Design review of an antibody Fv against a YlbF family regulator

The starting design is an antibody Fv that lies across a largely helical face of its target, a YlbF family regulator from Chloroflexota, possibly one domain of the full protein.

Starting design: VH: EVQLVESGAEVKKPGSSVKVSCKASGGLFYYYAYTWVRQAPGQGLEWVGGFVPMFDDANYAQKFQGRVTITADESTSTAYMELTSLTSEDTAVYYCARPKGLFLYAPGPWGQGTLVTVSS VL: DIQLTQSPSSLSASVGDRVTITCQASQDLDEFLNWYQQKPGKAPNLLIYDADKLPTGVPSRFRGSGSGTDFTFTISSLQPEDIATYYCQQTLMEKLTFGQGTRLEIK

Target: MRPRAAPAAAKGETMTNTNLNQLPDLMAATRALAENLLASEPFAVYQQAYARFDADPQARDLIQHLSQAQSELRRKQANGGVKPADVTELRALQSEVQSHPVIVNYVYTQQSAITYLREINQAISELIGTDFAALARKSTC

The predicted pose of the binder on its target:
């Protein structure tokens, strides 16, 4: 399935060719957008937070342990084998995650970056007359 | 402060389905467990199920297995609960709830509730 | 499944009275039990978590105690705004269980 028709070309342009030159211009504009996005505050602080998280083995291990502990508890609940000690262990991991400044900063900056991406998608979508991100994810019917 | 806003009241016929939404605003969505609890008129609180978006994993009360589906749309920070094959016994106020902290189970903020009435 | 039994099912008391509600669990919860207040037409509101801990902003007249299978909720001096139904709720399992509720009225 093809996307909906784009807005008409800018005034003064012709539609007379199989113009491969338009792709390099579009990619240059795309690169400029990407560079501006990466330089924006929401993305800059997110990338800093991610880099700190990724370089912190204790922070990464803590998230892995939390995920594993939650999965294990769920398995025990299915068979009625949960003991208070299991919950105490999980609660300690949860508390440690919530007080870990590297993890907390990563989580909050990621959300801010996602919010910013939604604003950009809305702006692009208004200009092209359709939901840009949704259309890009669809395959042909 | 995080606020949970649920969809409006619904009147449904027996045998149909209802899908209640719960939009989180003013806070994070992805890292919290979202819980659905219902309350029939004049009765107590009954857990329906829960979902953690980060783990993409839902857990349902046995009473509702096969009839309930809890999902989330991260892009809109909205959780959904769909209940099928409705009967008059499903008439209740449906609440969503979220914990106060990351990765906690204990419900904190609650939605305002969605009345679902099932009648012929 | 965990069963929670509250006592009494309802009670009436006067302003200023000490009110006590109990919750008995079918298995050892250690400290993993919460208490909620629900006023008519409103969502439940957390009053006590982990048996005896009071969230910020909750009046100090509310108190919880107990562990294991026997838990107690107390209002030290009943106020008119405390008319509500009170529920205990276990947090040992993700499959949450609530007590049947205790309706509190003021004489």
């Amino acid at each position: 399935m093809r996307p909906r028709a784009a807005p008409a070309a800018a005034k003064g342009e012709t539609m007379t060719n199989t113009n491969l030159n338009q792709l390099p211009d579009l990619m240059a504009a795309t690169r400029a957008l990407a560079e501006n996005l990466l330089a924006s505050e929401p993305f800059a602080v997110y990338q800093q937070a991610y880099a700190r998280f990724d370089a912190d083995p204790q922070a990464r291990d803590l998230i892995q342990h939390l995920s594993q502990a939650q999965s294990e508890l769920r398995r025990k609940q299915a068979n009625g084998g949960v003991k208070p000690a299991d919950v105490t262990e999980l609660r300690a991991l949860q508390s440690e995650v919530q007080s870990h400044p590297v993890i907390v900063n990563y989580v909050y900056t990621q959300q801010s970056a996602i919010t910013y991406l939604r604003e950009i998608n809305q702006a692009i979508s208004e200009l092209i007359g359709t939901d840009f991100a949704a259309l890009a994810r669809k395959s042909t019917c | 402060e995080v606020q949970l806003v649920e969809s409006g009241a619904e009147v449904k016929k027996p045998g149909s389905s209802v899908k209640v939404s719960c939009k989180a605003s003013g806070g994070l969505f992805y890292y919290y467990a979202y819980t659905w609890v219902r309350q029939a008129p004049g009765q107590g609180l009954e857990w329906v199920g829960g979902f953690v978006p980060m783990f993409d994993d839902a857990n349902y009360a046995q009473k509702f297995q096969g009839r309930v589906t809890i999902t989330a749309d991260e892009s809109t920070s909205t959780a959904y609960m769909e209940l099928t094959s409705l009967t008059s016994e499903d008439t209740a106020v449906y609440y969503c709830a979220r914990p106060k902290g990351l990765f906690l189970y204990a419900p904190g903020p609650w939605g305002q509730g969605t009345l679902v009435t099932v009648s012929s | 499944d965990i069963q929670l039994t509250q006592s009494p099912s309802s009670l009436s008391a006067s302003v200023g009275d000490r009110v006590t509600i109990t919750c008995q669990a079918s298995q050892d919860l250690d400290e993993f039990l919460n208490w909620y207040q629900q006023k008519p037409g409103k969502a439940p509101n957390l009053l006590i978590y982990d048996a005896d801990k009071l969230p910020t902003g909750v009046p100090s007249r509310f108190r919880g105690s107990g562990s294991g299978t026997d838990f107690t909720f107390t209002i030290s001096s009943l106020q008119p705004e405390d008319i509500a139904t009170y529920y205990c709720q276990q947090t040992l399992m993700e499959k949450l269980t609530f007590g049947q509720g205790t309706r509190l009225e003021i004489k």

Numbering runs sequentially along each chain, and binder residues are labelled heavy-chain or light-chain. Heavy-chain CDR1 rests near target V107 and Y108, and heavy-chain CDR3 on target L66 and Q94 to Q98. The light chain covers target V82 to R91, while acidic side chains pair with target R74 and R91. All structures and outcomes here are computed, and none has been checked by experiment. Each mutant is compared with the template, the best design up to that point.

The first mutation is L to I at heavy-chain position 28, where the leucine lies against target Y108 and Q111. Predicted binding is improved, and this mutant becomes the template. The isoleucine contacts target V107 and Y108, so its branched shape may fit this hydrophobic patch better.

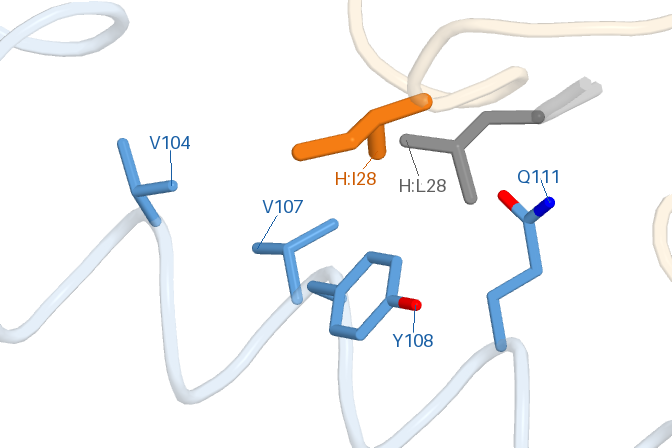
Heavy-chain L to I at position 28 near target V107, Y108 and Q111, with the old side chain gray, the new one orange and target residues blue. Here and below, any dashes link polar atoms that lie close in one sampled model; the discussion ignores those that don't recur across predictions.

The next mutant combines D to N at heavy-chain position 57, which forms a salt bridge with target R74, and L to M at light-chain position 92, which touches target V82, P84 and V87. Predicted binding is essentially unchanged, so the template stays. The asparagine hydrogen-bonds to R74 and the methionine adds target K83 to the same patch, apparently adequate replacements.

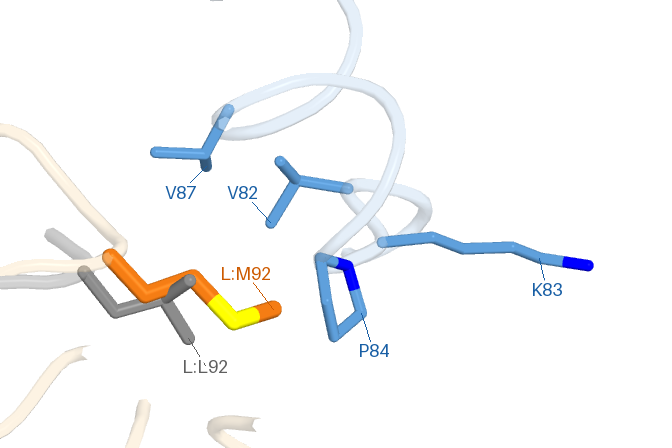
Light-chain L to M at position 92 beside target V82, K83, P84 and V87.

Y to D at heavy-chain position 31 comes with L to Q at light-chain position 92. The tyrosine contacts target Q98 and V107, and the leucine the patch around target P84. The calculation strongly disfavors the pair and finds no reliable binding mode. Both put polar groups against largely nonpolar surface, so either could be responsible.

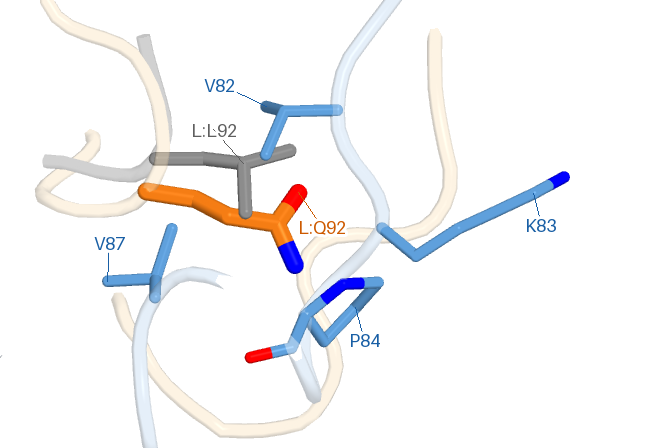
Light-chain L to Q at position 92, overlaid on the earlier pose, with target V82, P84 and V87.

Another mutant makes F to Y at heavy-chain position 103, which rests on target Q94, and E to Y at light-chain position 94, which contacts target Q70, R74 and Q77. The modelled interaction gets stronger, and both are kept. Heavy-chain Y103 hydrogen-bonds to Q70 and reaches target L90, while light-chain Y94 lies along R74 and Q77. Together they seem to outweigh the lost glutamate salt bridge to R74.

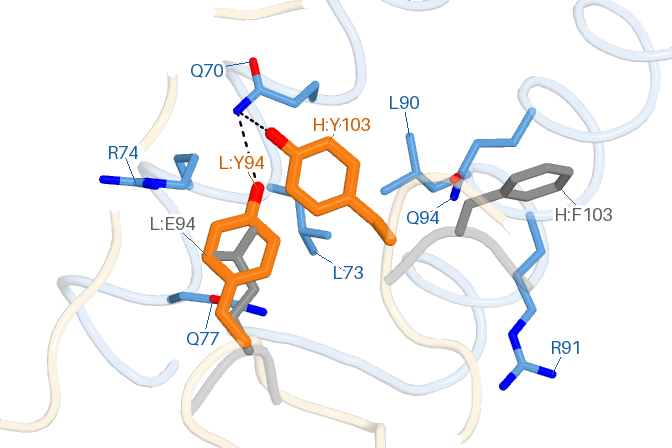
Heavy-chain F to Y at position 103 and light-chain E to Y at position 94, with target Q70, R74, Q77, L90 and Q94.

Next come Y to F at heavy-chain position 31, L to F at heavy-chain position 102 and T to D at light-chain position 91. The old residues respectively touch target Q98, V104 and V107, contact target Q94, and graze target V87 and R91. The set is expected to help and enters the template. Heavy-chain F31 adds target I103, heavy-chain F102 adds target L66, V97 and Q98, and the aspartate pairs with R91. Fuller packing and charge pairing are both plausible causes.

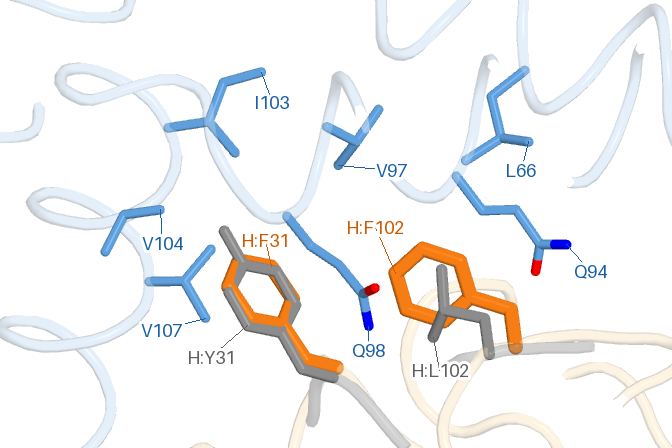
Heavy-chain Y to F at position 31 and L to F at position 102, with target L66, V97, Q98, I103 and V107.

One mutant joins heavy-chain I to L at position 28 and F to L at position 31, both on the patch around target V107, with light-chain L to I at position 29 and Y to D at position 94. These last two sit at the edge of target P84 and along target Q70 to Q77. Predicted binding holds about level, and none is kept. The leucines preserve hydrophobic contact and the isoleucine has no steady partner. The aspartate's salt bridge with target R74 perhaps offsets lost packing.

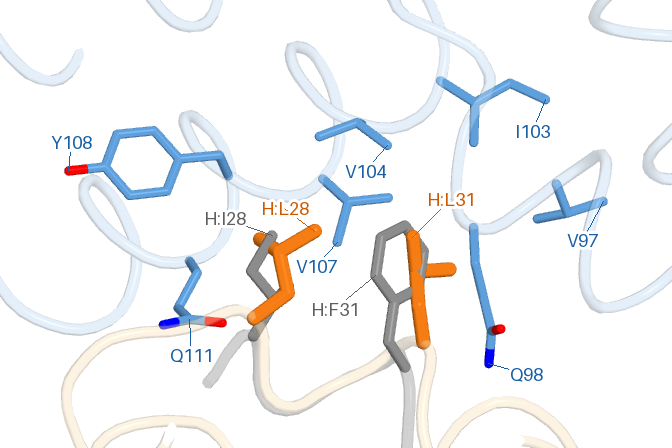
Heavy-chain F to L at position 31 and I to L at position 28, with target Q98, V104, V107 and Y108.

F to H at heavy-chain position 31, on target I103, V104 and V107, is paired with D to I at light-chain position 50, a salt-bridge partner of target R91. Predicted binding is sharply reduced, with no dependable placement of the Fv. A polar ring on a hydrophobic patch and the loss of a charge pair could each contribute.

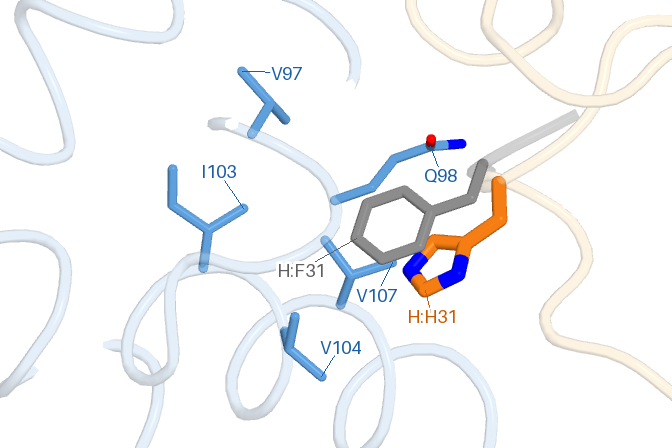
Heavy-chain F to H at position 31, overlaid on the earlier pose, with target I103, V104 and V107.

F to L at heavy-chain position 102 is tested alone, replacing a ring that touches target L66, Q94, V97 and Q98. The modelled interaction barely shifts, and the template retains phenylalanine. Leucine keeps only the backbone hydrogen bond to Q94, suggesting that the ring's packing is dispensable here.

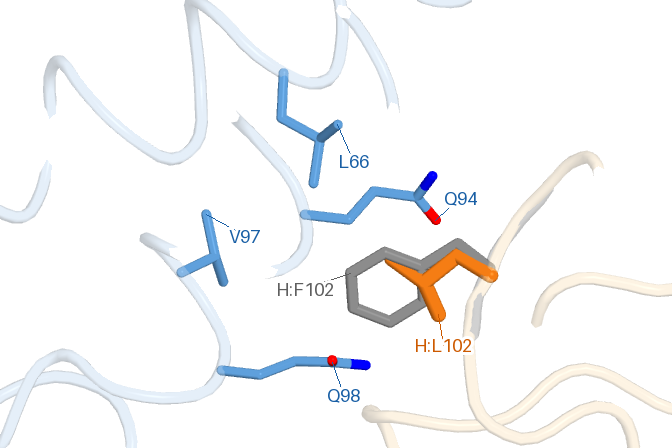
Heavy-chain F to L at position 102, with target L66, Q94, V97 and Q98.

The following mutant has heavy-chain D to F at position 57 and Y to N at position 105, plus light-chain L to I at position 92 and Y to S at position 94. In that order, the old residues contact target Q70 and R74, R91 and Q94, Q77 and P84, and Q70 through Q77. These mutations are expected to hurt and are dropped. The isoleucine still touches P84, but the phenylalanine cannot form the R74 salt bridge, the asparagine makes little contact, and the serine only hydrogen-bonds to Q77. Losing both charge and packing around R74 is a likely cost.

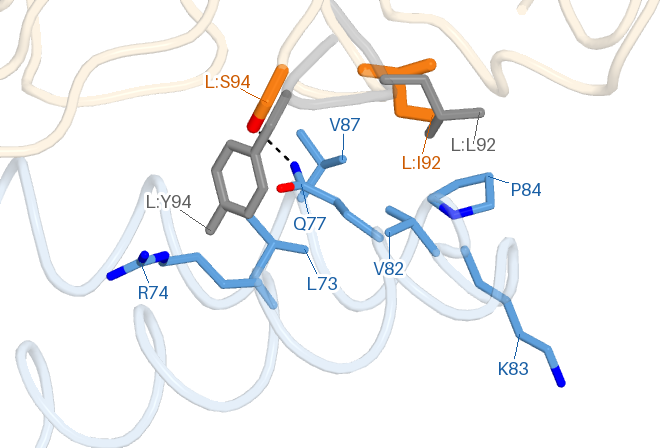
Light-chain L to I at position 92 and Y to S at position 94, with target R74, Q77, P84 and V87.

Heavy-chain D to E at position 57 and Y to D at position 105 accompany light-chain D to S at position 91. The first site pairs with target R74, and the others contact target R91. The calculation shows no real preference, leaving the template in place. Glutamate keeps the R74 bridge, and heavy-chain D105 takes over a bridge to R91 while the serine hydrogen-bonds to it. The acid's source therefore seems flexible.

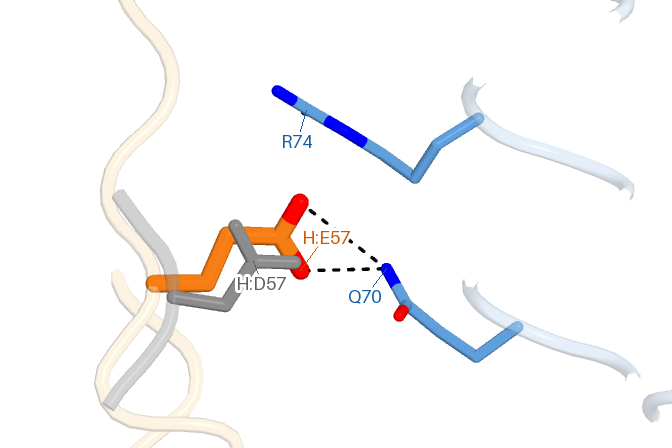
Heavy-chain D to E at position 57, with target Q70 and R74.

A to E at heavy-chain position 33, which has no lasting target contact, is combined with M to I at light-chain position 93, which touches target Q77. Predicted binding is about the same, and neither is adopted. The glutamate finds no partner and the isoleucine only brushes target V82, so both sites look peripheral.

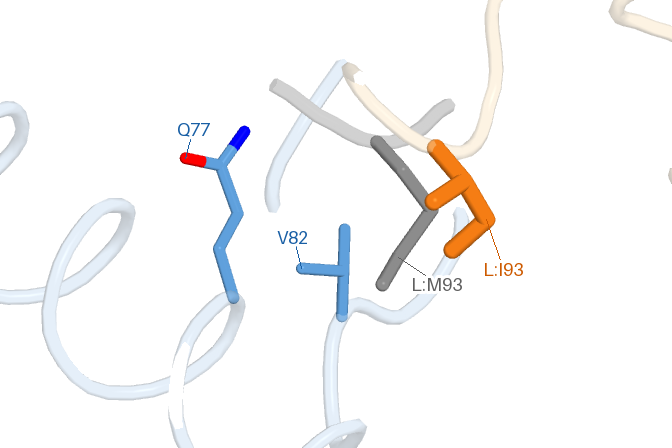
Light-chain M to I at position 93, with target Q77 and V82.

Heavy-chain M to F at position 54 and L to N at position 104 come with light-chain L to I at position 29 and M to I at position 93. The old residues respectively touch target I63, V87 and R91, P84 (lightly), and Q77. The modelled interaction is effectively unchanged, as is the template. The phenylalanine meets target L66, light-chain I93 meets target V82, and light-chain I29 makes no steady contact. The asparagine preserves the V87 contact and a backbone hydrogen bond to R91, which may explain its tolerance.

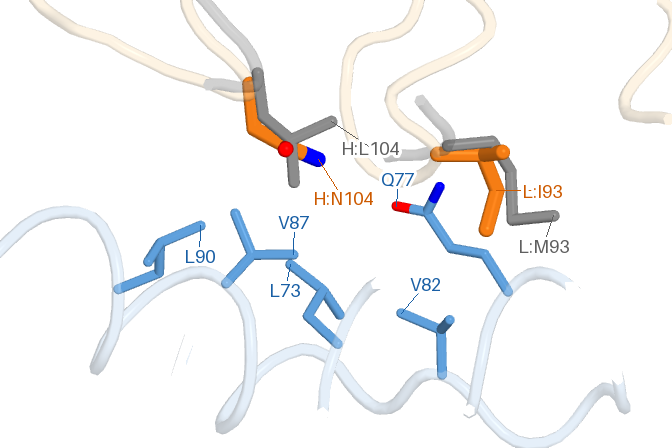
Heavy-chain L to N at position 104 and light-chain M to I at position 93, with target Q77, V82 and V87.

A further mutant carries heavy-chain Y to A at position 30, D to E at position 57 and Y to L at position 105, whose old residues contact target V107, Q70 and R74, and R91 and Q94. It also has E to K at light-chain position 31, which lacks a steady partner. The calculation favors it, making it the template. The glutamate bridges to R74 and the leucine rests on R91, while the alanine and lysine make little or no contact. These contacts do not explain the gain.

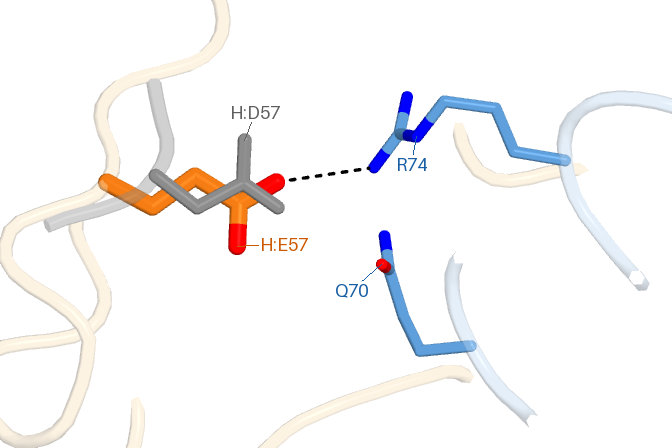
Heavy-chain D to E at position 57 beside target Q70 and R74.

Within heavy-chain CDR3, the next mutations are K to Q at position 100, G to R at position 101 and L to H at position 104. The lysine makes a backbone hydrogen bond with target Q98, the glycine skims target Q94 and Q98, and the leucine contacts target V87 and R91. The modelled interaction gets much weaker, and the mutant is discarded. None of the new residues holds a contact, and heavy-chain F102 loses its bond to Q94. Replacing glycine may distort the loop, though that mutation is not isolated.

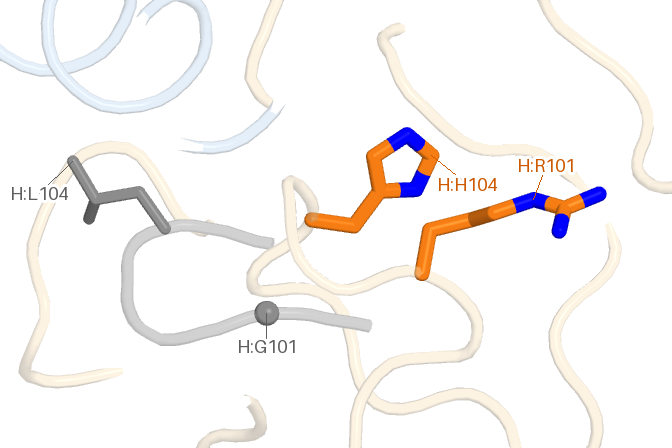
Heavy-chain L to H at position 104 and G to R at position 101, with the old binder overlaid on the new pose and no target residue close enough to draw.

Heavy-chain M to L at position 54 and E to T at position 57 join light-chain F to L at position 32. The methionine grazes target V97 and V107, the glutamate pairs with target R74, and the phenylalanine covers target P84, V87 and R91. Predicted binding is reduced, so the template stands. Heavy-chain L54 has no steady contact, the threonine loses the salt bridge, and light-chain L32 misses R91. Poorer engagement of both arginines is a plausible reason.

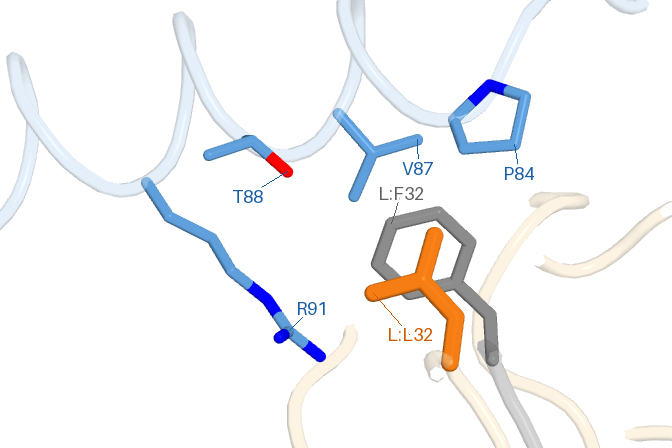
Light-chain F to L at position 32, with target P84, V87 and R91.

V to D at heavy-chain position 52, which has no regular target contact, is paired with G to S at heavy-chain position 101, just within reach of target Q94 and Q98. The pair is disfavored by the calculation and left out. Neither new residue engages the target, and heavy-chain F102 again loses target L66 and the bond to Q94. This fits a loop that needs glycine, although the added charge could also matter.

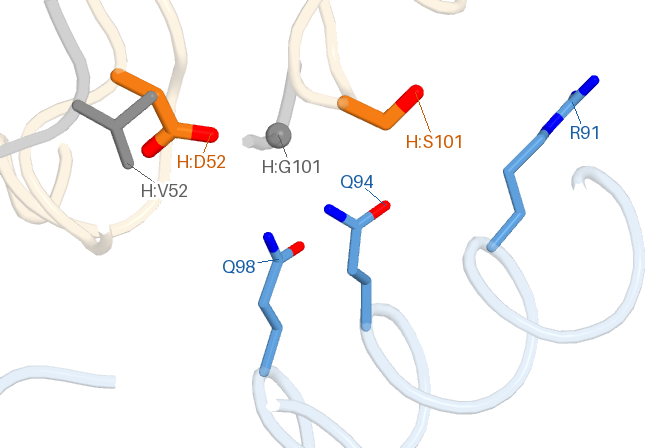
Heavy-chain G to S at position 101 and V to D at position 52, with target R91, Q94 and Q98.

The best design is the template that introduced heavy-chain A30 and L105. It also differs from the start by heavy-chain I28, F31, E57, F102 and Y103, and light-chain K31, D91 and Y94. Its predicted binding is greatly improved over the start, and its interface is modelled with confidence.

Final design: VH: EVQLVESGAEVKKPGSSVKVSCKASGGIFAFYAYTWVRQAPGQGLEWVGGFVPMFDEANYAQKFQGRVTITADESTSTAYMELTSLTSEDTAVYYCARPKGFYLLAPGPWGQGTLVTVSS VL: DIQLTQSPSSLSASVGDRVTITCQASQDLDKFLNWYQQKPGKAPNLLIYDADKLPTGVPSRFRGSGSGTDFTFTISSLQPEDIATYYCQQDLMYKLTFGQGTRLEIK

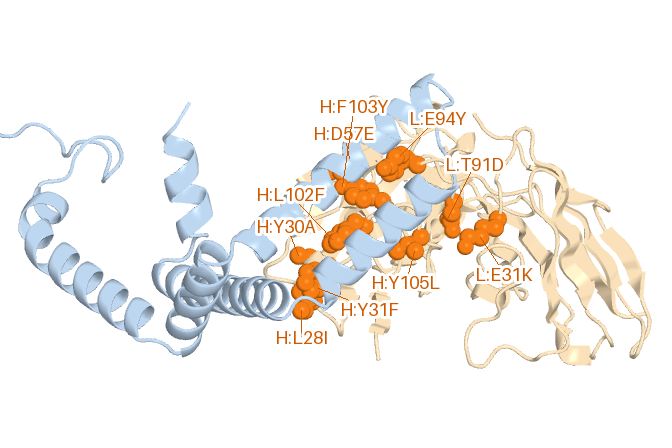
The final complex, with the target pale blue, the binder pale orange and side chains that differ from the start as orange spheres.

The predictions favor hydrophobic side chains at heavy-chain positions 28 and 31 against target I103, V104, V107 and Y108, and a ring at light-chain position 32 over target P84, V87 and R91. Tyrosines at heavy-chain position 103 and light-chain position 94 suit the surface around target Q70, and heavy-chain position 102 accepts F or L. Target R74 is best served by an acid or hydrogen-bonding amide at heavy-chain position 57, and target R91 by acids such as light-chain D50 and D91. Heavy-chain CDR3 appears to need its backbone bonds to target R91, Q94 and Q98. On evidence from combined mutations, the predictions argue against polar residues at heavy-chain position 31, replacing heavy-chain G101, and removing partners of R74 or R91 without a substitute.